# Mutating a nanobody against a DUF4440 domain-containing protein

The target is a DUF4440 domain-containing protein from Hyellaceae.

Target sequence: MKISDEDFNELKDLEEKLWKAETRFDKNWMNKVLSSDFFEIGRSGKTYTREMTICCEPSEIPADLPLSNFKVSLIREDIAQVTYISSVNYQDGLEKGLRSSLWSKQSGEWKLEFHQGTPLYSAE

Starting nanobody, numbered sequentially rather than by an antibody scheme: QVQLVESGGGLVQVGGSLRLSCVVSGSLFDFESIGWYRQAPGKRREMVADIYKSGRTAYAGSVKGRFTISRDNAKKTSYLQMNNVKPEDTGVYYCRLRVDFFYWGQGTQVTVSS

Here is the predicted structure of the unmutated complex.
Amino acid sequence: MKISDEDFNELKDLEEKLWKAETRFDKNWMNKVLSSDFFEIGRSGKTYTREMTICCEPSEIPADLPLSNFKVSLIREDIAQVTYISSVNYQDGLEKGLRSSLWSKQSGEWKLEFHQGTPLYSAE
Amino acid sequence: QVQLVESGGGLVQVGGSLRLSCVVSGSLFDFESIGWYRQAPGKRREMVADIYKSGRTAYAGSVKGRFTISRDNAKKTSYLQMNNVKPEDTGVYYCRLRVDFFYWGQGTQVTVSS
Repeated sequence: MKISDEDFNELKDLEEKLWKAETRFDKNWMNKVLSSDFFEIGRSGKTYTREMTICCEPSEIPADLPLSNFKVSLIREDIAQVTYISSVNYQDGLEKGLRSSLWSKQSGEWKLEFHQGTPLYSAE
Repeated sequence: QVQLVESGGGLVQVGGSLRLSCVVSGSLFDFESIGWYRQAPGKRREMVADIYKSGRTAYAGSVKGRFTISRDNAKKTSYLQMNNVKPEDTGVYYCRLRVDFFYWGQGTQVTVSS
């Protein structure tokens, strides 16, 4: 299946907003974007509920944008898998992750169903 | 769920010593960093010391040479050894943990009296 340019651009915008502090820590925005059954697995291997993700302590997100290697695969007309590389510039160094997000289109709106990060280590 | 509990705060005389502890509970595992921040009345919360997964440490200039951060991974505990304390060190000391998110403890009061 080939994704439309409109859906591709919408998913890219939504995903990148998860990496911007002003949207990531906006509880109204997060409640609209996350599905009711959303959960995620962090780079640590820990599982986080929807509530944990929304209610976590706000912070700066010094992530590089646009997201690197951003790809969308339509699994169904209304189900998209998004993959990319995250790069976050923490005080102790650059933290990279391989990211996978599962989105579903519900009543004309994309909702985030699942997110997982995996460590991507640089050679030292 | 990750929880941080600070202890060891209290009243200490100028030039004295105090040791703060932060116990991390909840799920096991690697953290990317754990550290200490402090907030004096009417001031912003500031970094005091961090220790990273690599073992590297960082200190605020105002505490370098006086404070030492350490960790005991088996006990999931970070320590802040405060030596030669000054009135400027008075404040609420918060433990901060980074894993996938940042987590904060409730804080412990340190009061330096003359």

All structures and changes in binding described here come from computation, not from experiment.

## 1. D100W and Y103A

With D100W and Y103A in CDR3, predicted affinity is far lower than for the starting design, which remains the baseline. The binder's Asp100 lies against target Gly42 and hydrogen-bonds to Ser44, Tyr48 and the backbone of Arg43 and Ser44. A bulky indole probably cannot replace a carboxylate there. Binder Tyr103 only grazes target Tyr48, but the mutant cannot be placed reliably, and either mutation could contribute.

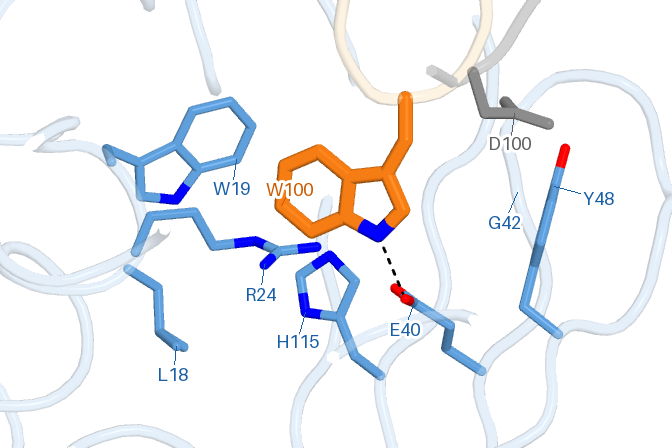
D100W, with the old side chain gray, the new one orange, and target residues including Gly42 and Tyr48 blue. Here and below, any dashes link polar atoms that lie close in one sampled model; a bond that most other predictions lack is treated as absent in the text.

## 2. F101L, F102D and Y103V

The CDR3 mutations F101L, F102D and Y103V lower predicted affinity sharply. In the baseline, Phe101 rests on target Tyr48, Thr53 and Cys56, while Phe102 meets target Ser59 and Tyr90. No dependable pose emerges for the mutant. Stripping the rings from this stretch and adding a charge likely costs the loop much of its nonpolar contact surface.

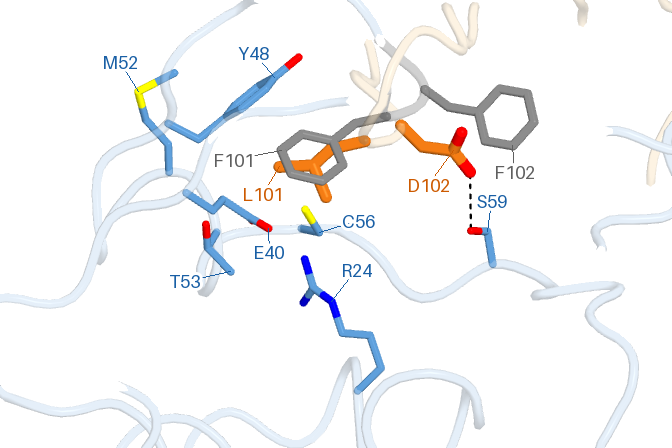
F101L and F102D near target Tyr48, Thr53, Cys56 and Ser59.

## 3. E32N and A58N

Pairing E32N in CDR1 with A58N in CDR2 gives much lower predicted affinity. The binder's Glu32 forms a salt bridge with target Arg43, though it also sits near the like-charged target Glu95. Binder Ala58 has no persistent contact. The mutant's placement is uncertain, so the contacts cannot show which asparagine is responsible.

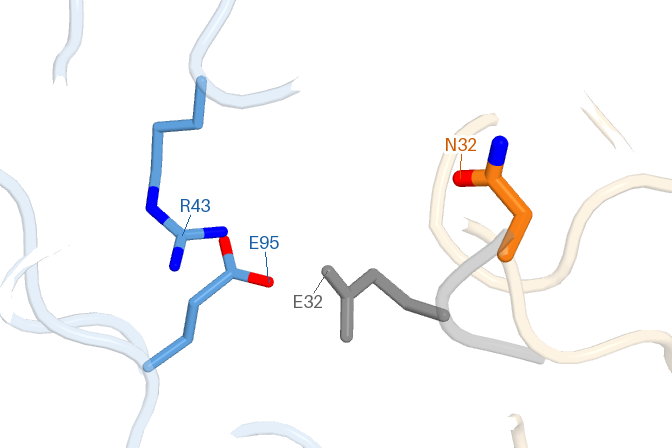
E32N laid onto the baseline pose, with target Arg43 and Glu95.

## 4. E32Q, F101Y and F102Y

With E32Q in CDR1 and F101Y and F102Y in CDR3, predicted affinity is higher, and this mutant becomes the baseline. Binder Tyr101 keeps its ring against target Tyr48 and Cys56 and adds hydrogen bonds to target Arg24 and Glu40, polar partners that suit its hydroxyl. Neutral Gln32 gives up the salt bridge to target Arg43 but removes the binder's negative charge beside target Glu95. Binder Tyr102 keeps the neighbors phenylalanine had. The new hydrogen bonds and the charge relief are both plausible sources of the gain.

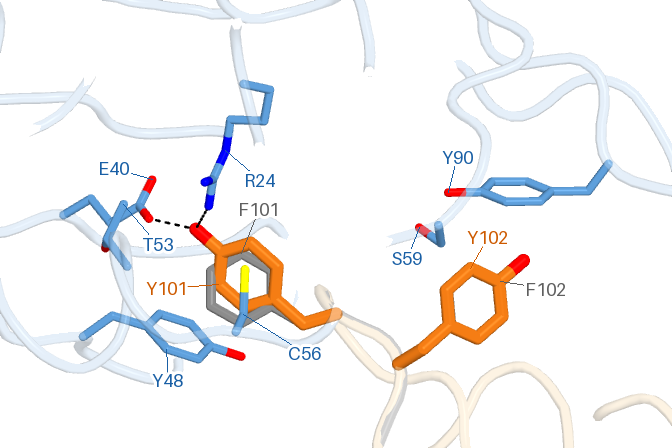
F101Y and F102Y with target Arg24, Glu40, Tyr48, Cys56, Ser59 and Tyr90.

## 5. V99N and Y103V

V99N and Y103V, both in CDR3, make predicted affinity much lower. Binder Val99 only brushes target Ser44, and Asn99 is just as lightly engaged with target Lys46. Val103 loses the tyrosine's faint contact with target Lys46 and Tyr48. Such small changes do not explain the drop; these residues may instead support the shape of the loop.

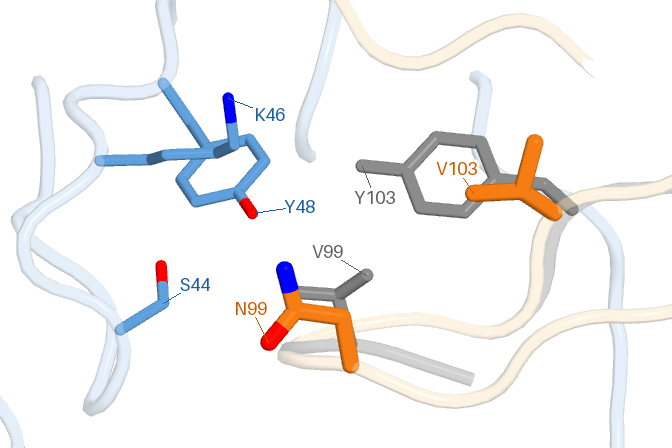
V99N and Y103V beside target Ser44, Lys46 and Tyr48.

## 6. R98L and Y101R

The CDR3 mutant carrying R98L and Y101R has far lower predicted affinity. Binder Leu98 still touches target Tyr90 but cannot keep arginine's salt bridge to target Glu95. Binder Arg101 gains a salt bridge to target Glu40 and hydrogen bonds to target Thr53 and the Met52 backbone, yet brings positive charge close to target Arg24. That repulsion, the lost bridge, or both may outweigh the new bonds.

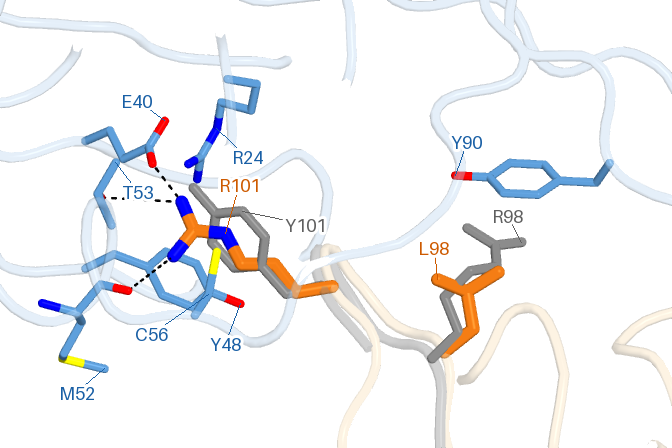
Y101R and R98L with target Arg24, Glu40, Met52, Thr53 and Tyr90.

## 7. L28V, F29P and Y52F

L28V and F29P in CDR1, together with Y52F in CDR2, leave predicted affinity about the same, and the baseline stays. Binder Pro29 settles against target Ser44 and Lys46, while Val28 loses a marginal contact with that serine. Binder Phe52 lies against target Gln91 and Asp92 without tyrosine's hydrogen bond to Gln91. These changes may cancel, or each may matter little.

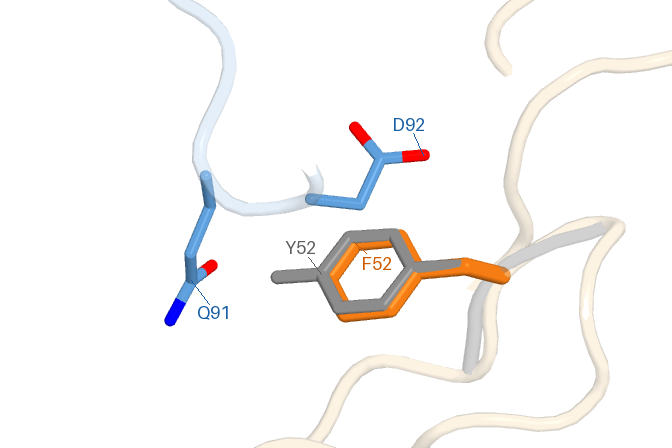
Y52F next to target Gln91 and Asp92.

## 8. Y52H, R56W and Y103F

Combining Y52H and R56W in CDR2 with Y103F in CDR3 lowers predicted affinity greatly. Binder His52 hydrogen-bonds to target Asp92 instead of Gln91, and Trp56 contacts both, while Phe103 remains peripheral. The binder's Asp50 now sits close to target Asp92. Bringing these acids together while removing the positive Arg56 may be unfavorable.

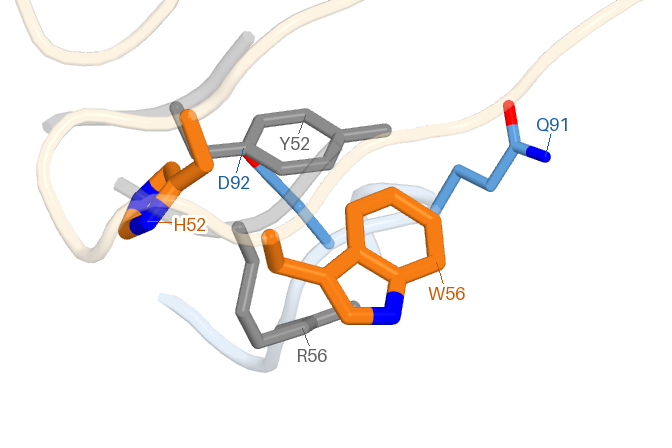
Y52H and R56W with target Gln91 and Asp92.

## 9. L28V, Y52F and V99I

Combining L28V in CDR1, Y52F in CDR2 and V99I in CDR3 gives higher predicted affinity, and all three enter the baseline. Binder Val28 and Phe52 behave as in mutant 7. The larger Ile99 skims target Tyr48 as well as Ser44. The comparison suggests that isoleucine fills space better, although the added contact is slight and mutant 7 also differs by carrying F29P.

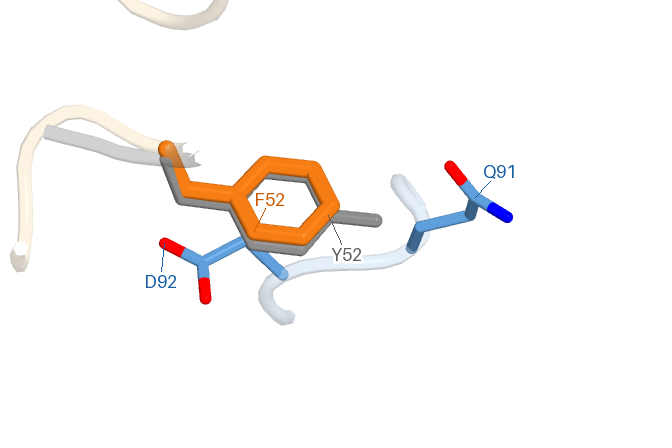
Y52F beside target Gln91 and Asp92.

## 10. F52Y, R56Q and Y101M

With F52Y and R56Q in CDR2 and Y101M in CDR3, predicted affinity is far lower. Binder Tyr52 recovers its hydrogen bond to target Gln91, and position 56 stays at the margin. Binder Met101 holds on to target Tyr48 but loses the Cys56 contact and the hydrogen bonds to Arg24 and Glu40. This is the likeliest cost, and a salt bridge gained between binder Arg98 and target Asp92 does not rescue the mutant.

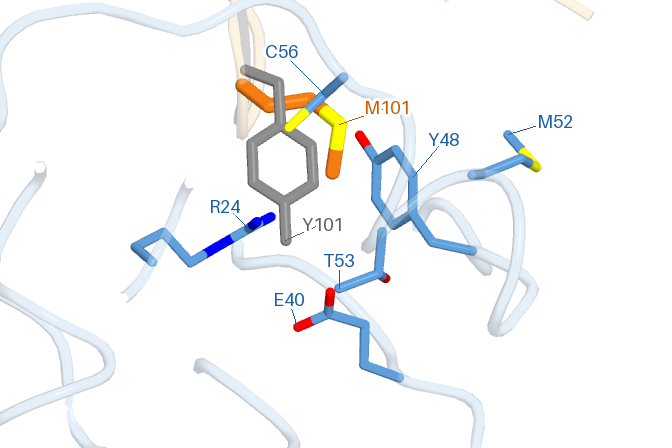
Y101M among target Arg24, Glu40, Tyr48 and Cys56.

## 11. F29P and T57I

After F29P in CDR1 and T57I in CDR2, predicted affinity is essentially unchanged, so the mutant is not adopted. Binder Pro29 again reaches target Ser44 and Lys46, where phenylalanine makes no lasting contact. Position 57 stays off the interface with either side chain. An added contact evidently does not guarantee a gain.

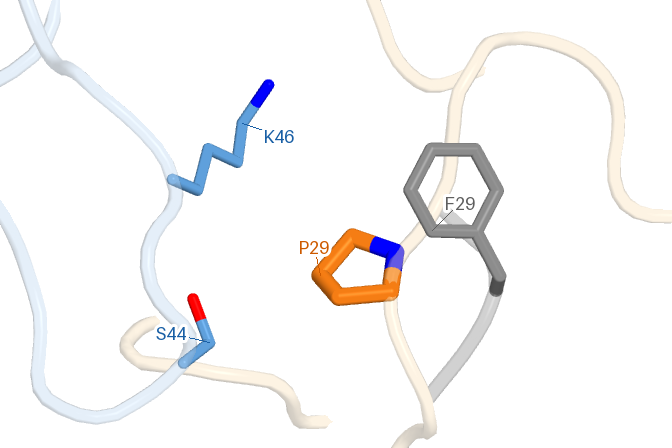
F29P with target Ser44 and Lys46.

## 12. F52S and D100A

F52S in CDR2 and D100A in CDR3 send predicted affinity much lower. Alanine lacks the carboxylate that suits binder Asp100 to target Ser44, Tyr48 and the nearby backbone. Serine offers little of the surface that Phe52 presents to target Gln91 and Asp92. Both losses are inferred from the baseline, because the mutant has no trustworthy pose.

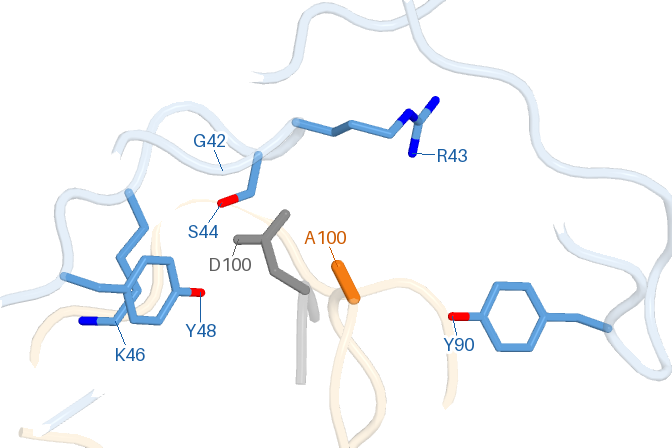
D100A laid onto the baseline pose, near target Gly42, Arg43, Ser44 and Tyr48.

## 13. S27D, Y101N and Y102T

For S27D in CDR1 with Y101N and Y102T in CDR3, predicted affinity is far lower. Binder Asp27 only just reaches target Lys46. Asn101 loses the hydrogen bonds to target Arg24 and Glu40 and scarcely meets Tyr48 and Cys56, while binder Thr102 retains little contact with target Ser59. These polar side chains seem too short to stand in for tyrosine.

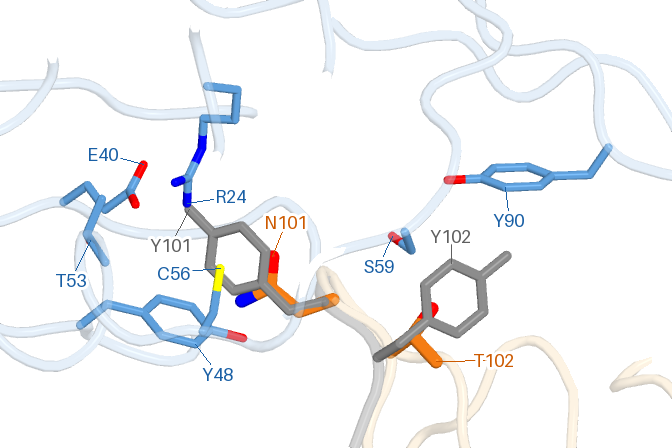
Y101N and Y102T with target Arg24, Glu40, Tyr48, Cys56 and Ser59.

## 14. F52V and R56A

The CDR2 mutations F52V and R56A lower predicted affinity steeply. Binder Val52 touches target Asp92 but no longer Gln91, and Ala56 loses arginine's light contact with that aspartate. Asp92 picks up a hydrogen bond from binder Ser33 and a salt bridge from binder Arg98, so the contacts do not clearly explain the result. Reduced coverage of this target loop is one possibility.

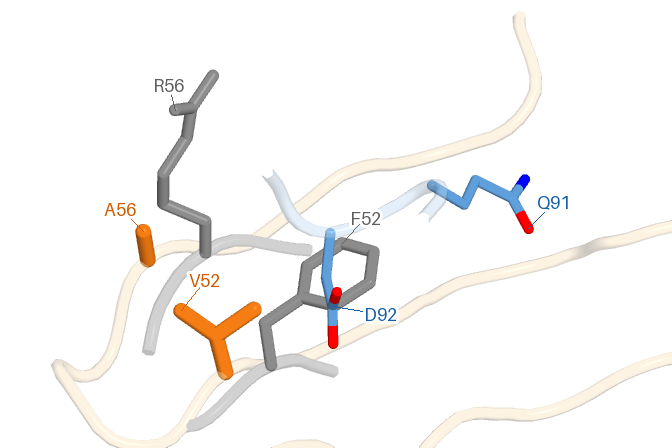
F52V and R56A near target Gln91 and Asp92.

## 15. F29P and F31V

The CDR1 mutant carrying F29P and F31V has higher predicted affinity and becomes the baseline. Binder Pro29 lies against target Ser44 and Lys46, while position 31 has no stable contact before or after. Nearby, binder Asp30 now meets target Ser44, and target Lys46 gains contact with binder Ile99 and a hydrogen bond to the backbone of binder Ser27. Since F29P brings no net gain in mutants 7 and 11, Val31 may help indirectly, perhaps by letting the proline-containing loop settle closer.

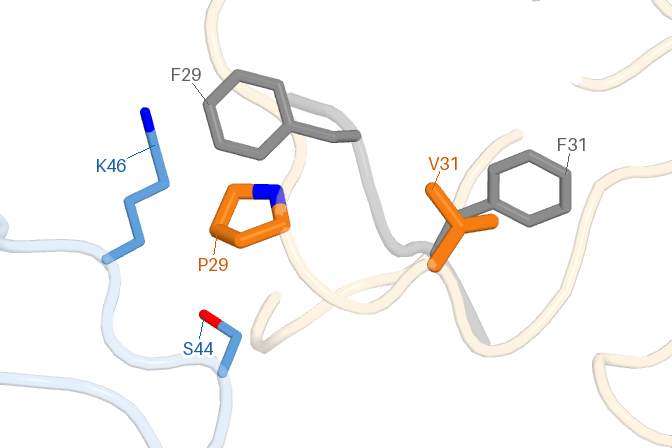
F29P and F31V with target Ser44 and Lys46.

## 16. R98G and Y102V

With R98G and Y102V in CDR3, predicted affinity is much lower. The binder's Arg98 lies along target Tyr90, hydrogen-bonds to it and forms a salt bridge with target Glu95; glycine keeps none of this. The nanobody adopts a different pose, with its Val102 on target Tyr90 instead of Ser59. The original side chains may therefore help set the binder's orientation.

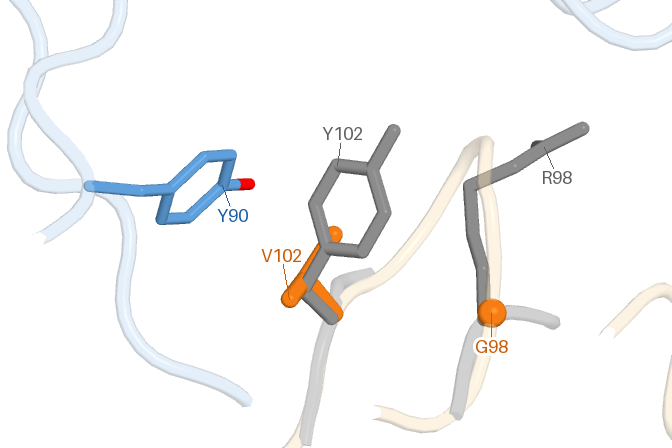
Y102V and R98G near target Tyr90, with the baseline binder laid onto the new pose.

## 17. F52Q and R98H

F52Q in CDR2 plus R98H in CDR3 yields far lower predicted affinity. Binder His98 preserves the interactions with target Tyr90 but, being shorter and mostly neutral, makes no salt bridge to target Glu95. Binder Gln52 hydrogen-bonds to target Asp92, which again ends up near binder Asp50. CDR1 also loses its contacts with target Ser44 and its hydrogen bond to target Lys46, so the cost may be spread across the interface.

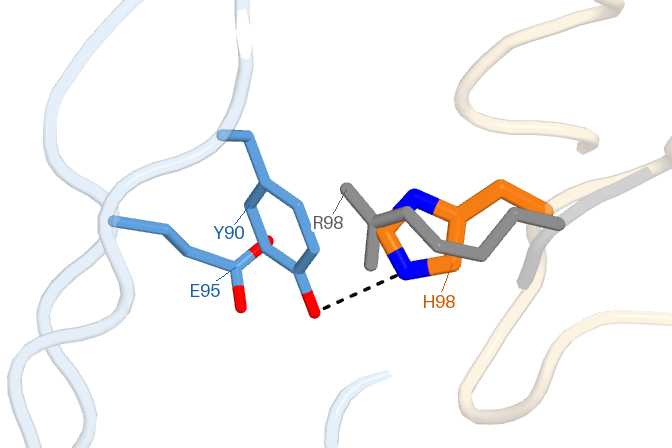
R98H beside target Tyr90 and Glu95.

## 18. F52G, R98N and D100E

F52G in CDR2, joined by R98N and D100E in CDR3, lowers predicted affinity by a wide margin. The mutant cannot be positioned with confidence. Judging from the baseline, glycine removes the ring on target Gln91 and Asp92, and asparagine removes the charge facing target Glu95. Glutamate keeps the charge of binder Asp100 but may be too long for its site. These effects cannot be separated.

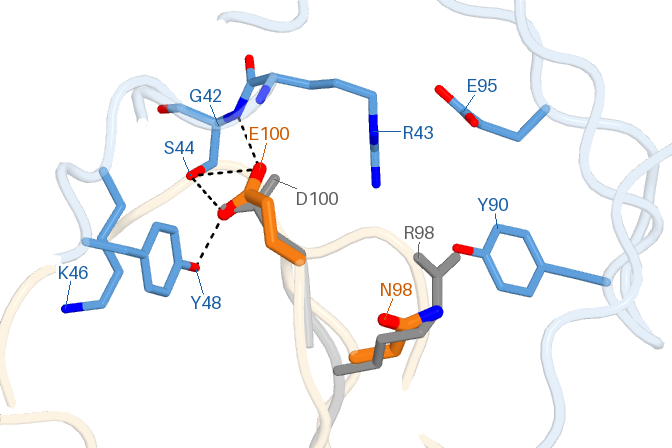
D100E and R98N with target Gly42, Arg43, Ser44, Tyr48, Tyr90 and Glu95.

## What this target wants from a binder

The best design is mutant 15, whose predicted affinity is far higher than that of the starting nanobody and whose interface is modelled with confidence. It carries L28V, F29P, F31V, E32Q, Y52F, V99I, F101Y and F102Y.

Final sequence: QVQLVESGGGLVQVGGSLRLSCVVSGSVPDVQSIGWYRQAPGKRREMVADIFKSGRTAYAGSVKGRFTISRDNAKKTSYLQMNNVKPEDTGVYYCRLRIDYYYWGQGTQVTVSS

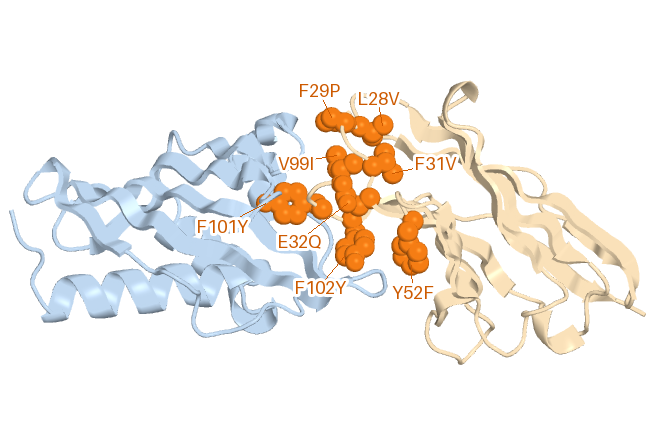
The final complex, with the target pale blue, the binder pale orange and the mutated side chains as orange spheres.

The predictions favor an interface centered on CDR3. At binder position 98 they favor arginine, which runs along target Tyr90 and pairs with Glu95. At 100 they favor aspartate, a short hydrogen-bond acceptor for the target's Arg43–Ser44 backbone and Tyr48. At 101 they favor tyrosine, with a ring for target Tyr48 and Cys56 and a hydroxyl for Arg24 and Glu40.

Around this core, the favored binder has an aromatic ring at 52 against target Gln91 and Asp92, a branched hydrophobic residue at 99, tyrosines at 102 and 103, and neutral glutamine at 32. Its Pro29, when paired with Val31, accompanies a closer CDR1 fit to target Ser44 and Lys46.

The predictions disfavor replacing the binder's Arg98 or Asp100, or putting small or nonaromatic side chains at 52, 101 or 102. Every mutant lacking Arg56 or Tyr103 also fares poorly, despite their modest contacts. Because all mutations come in combinations, each preference at a single position remains an inference.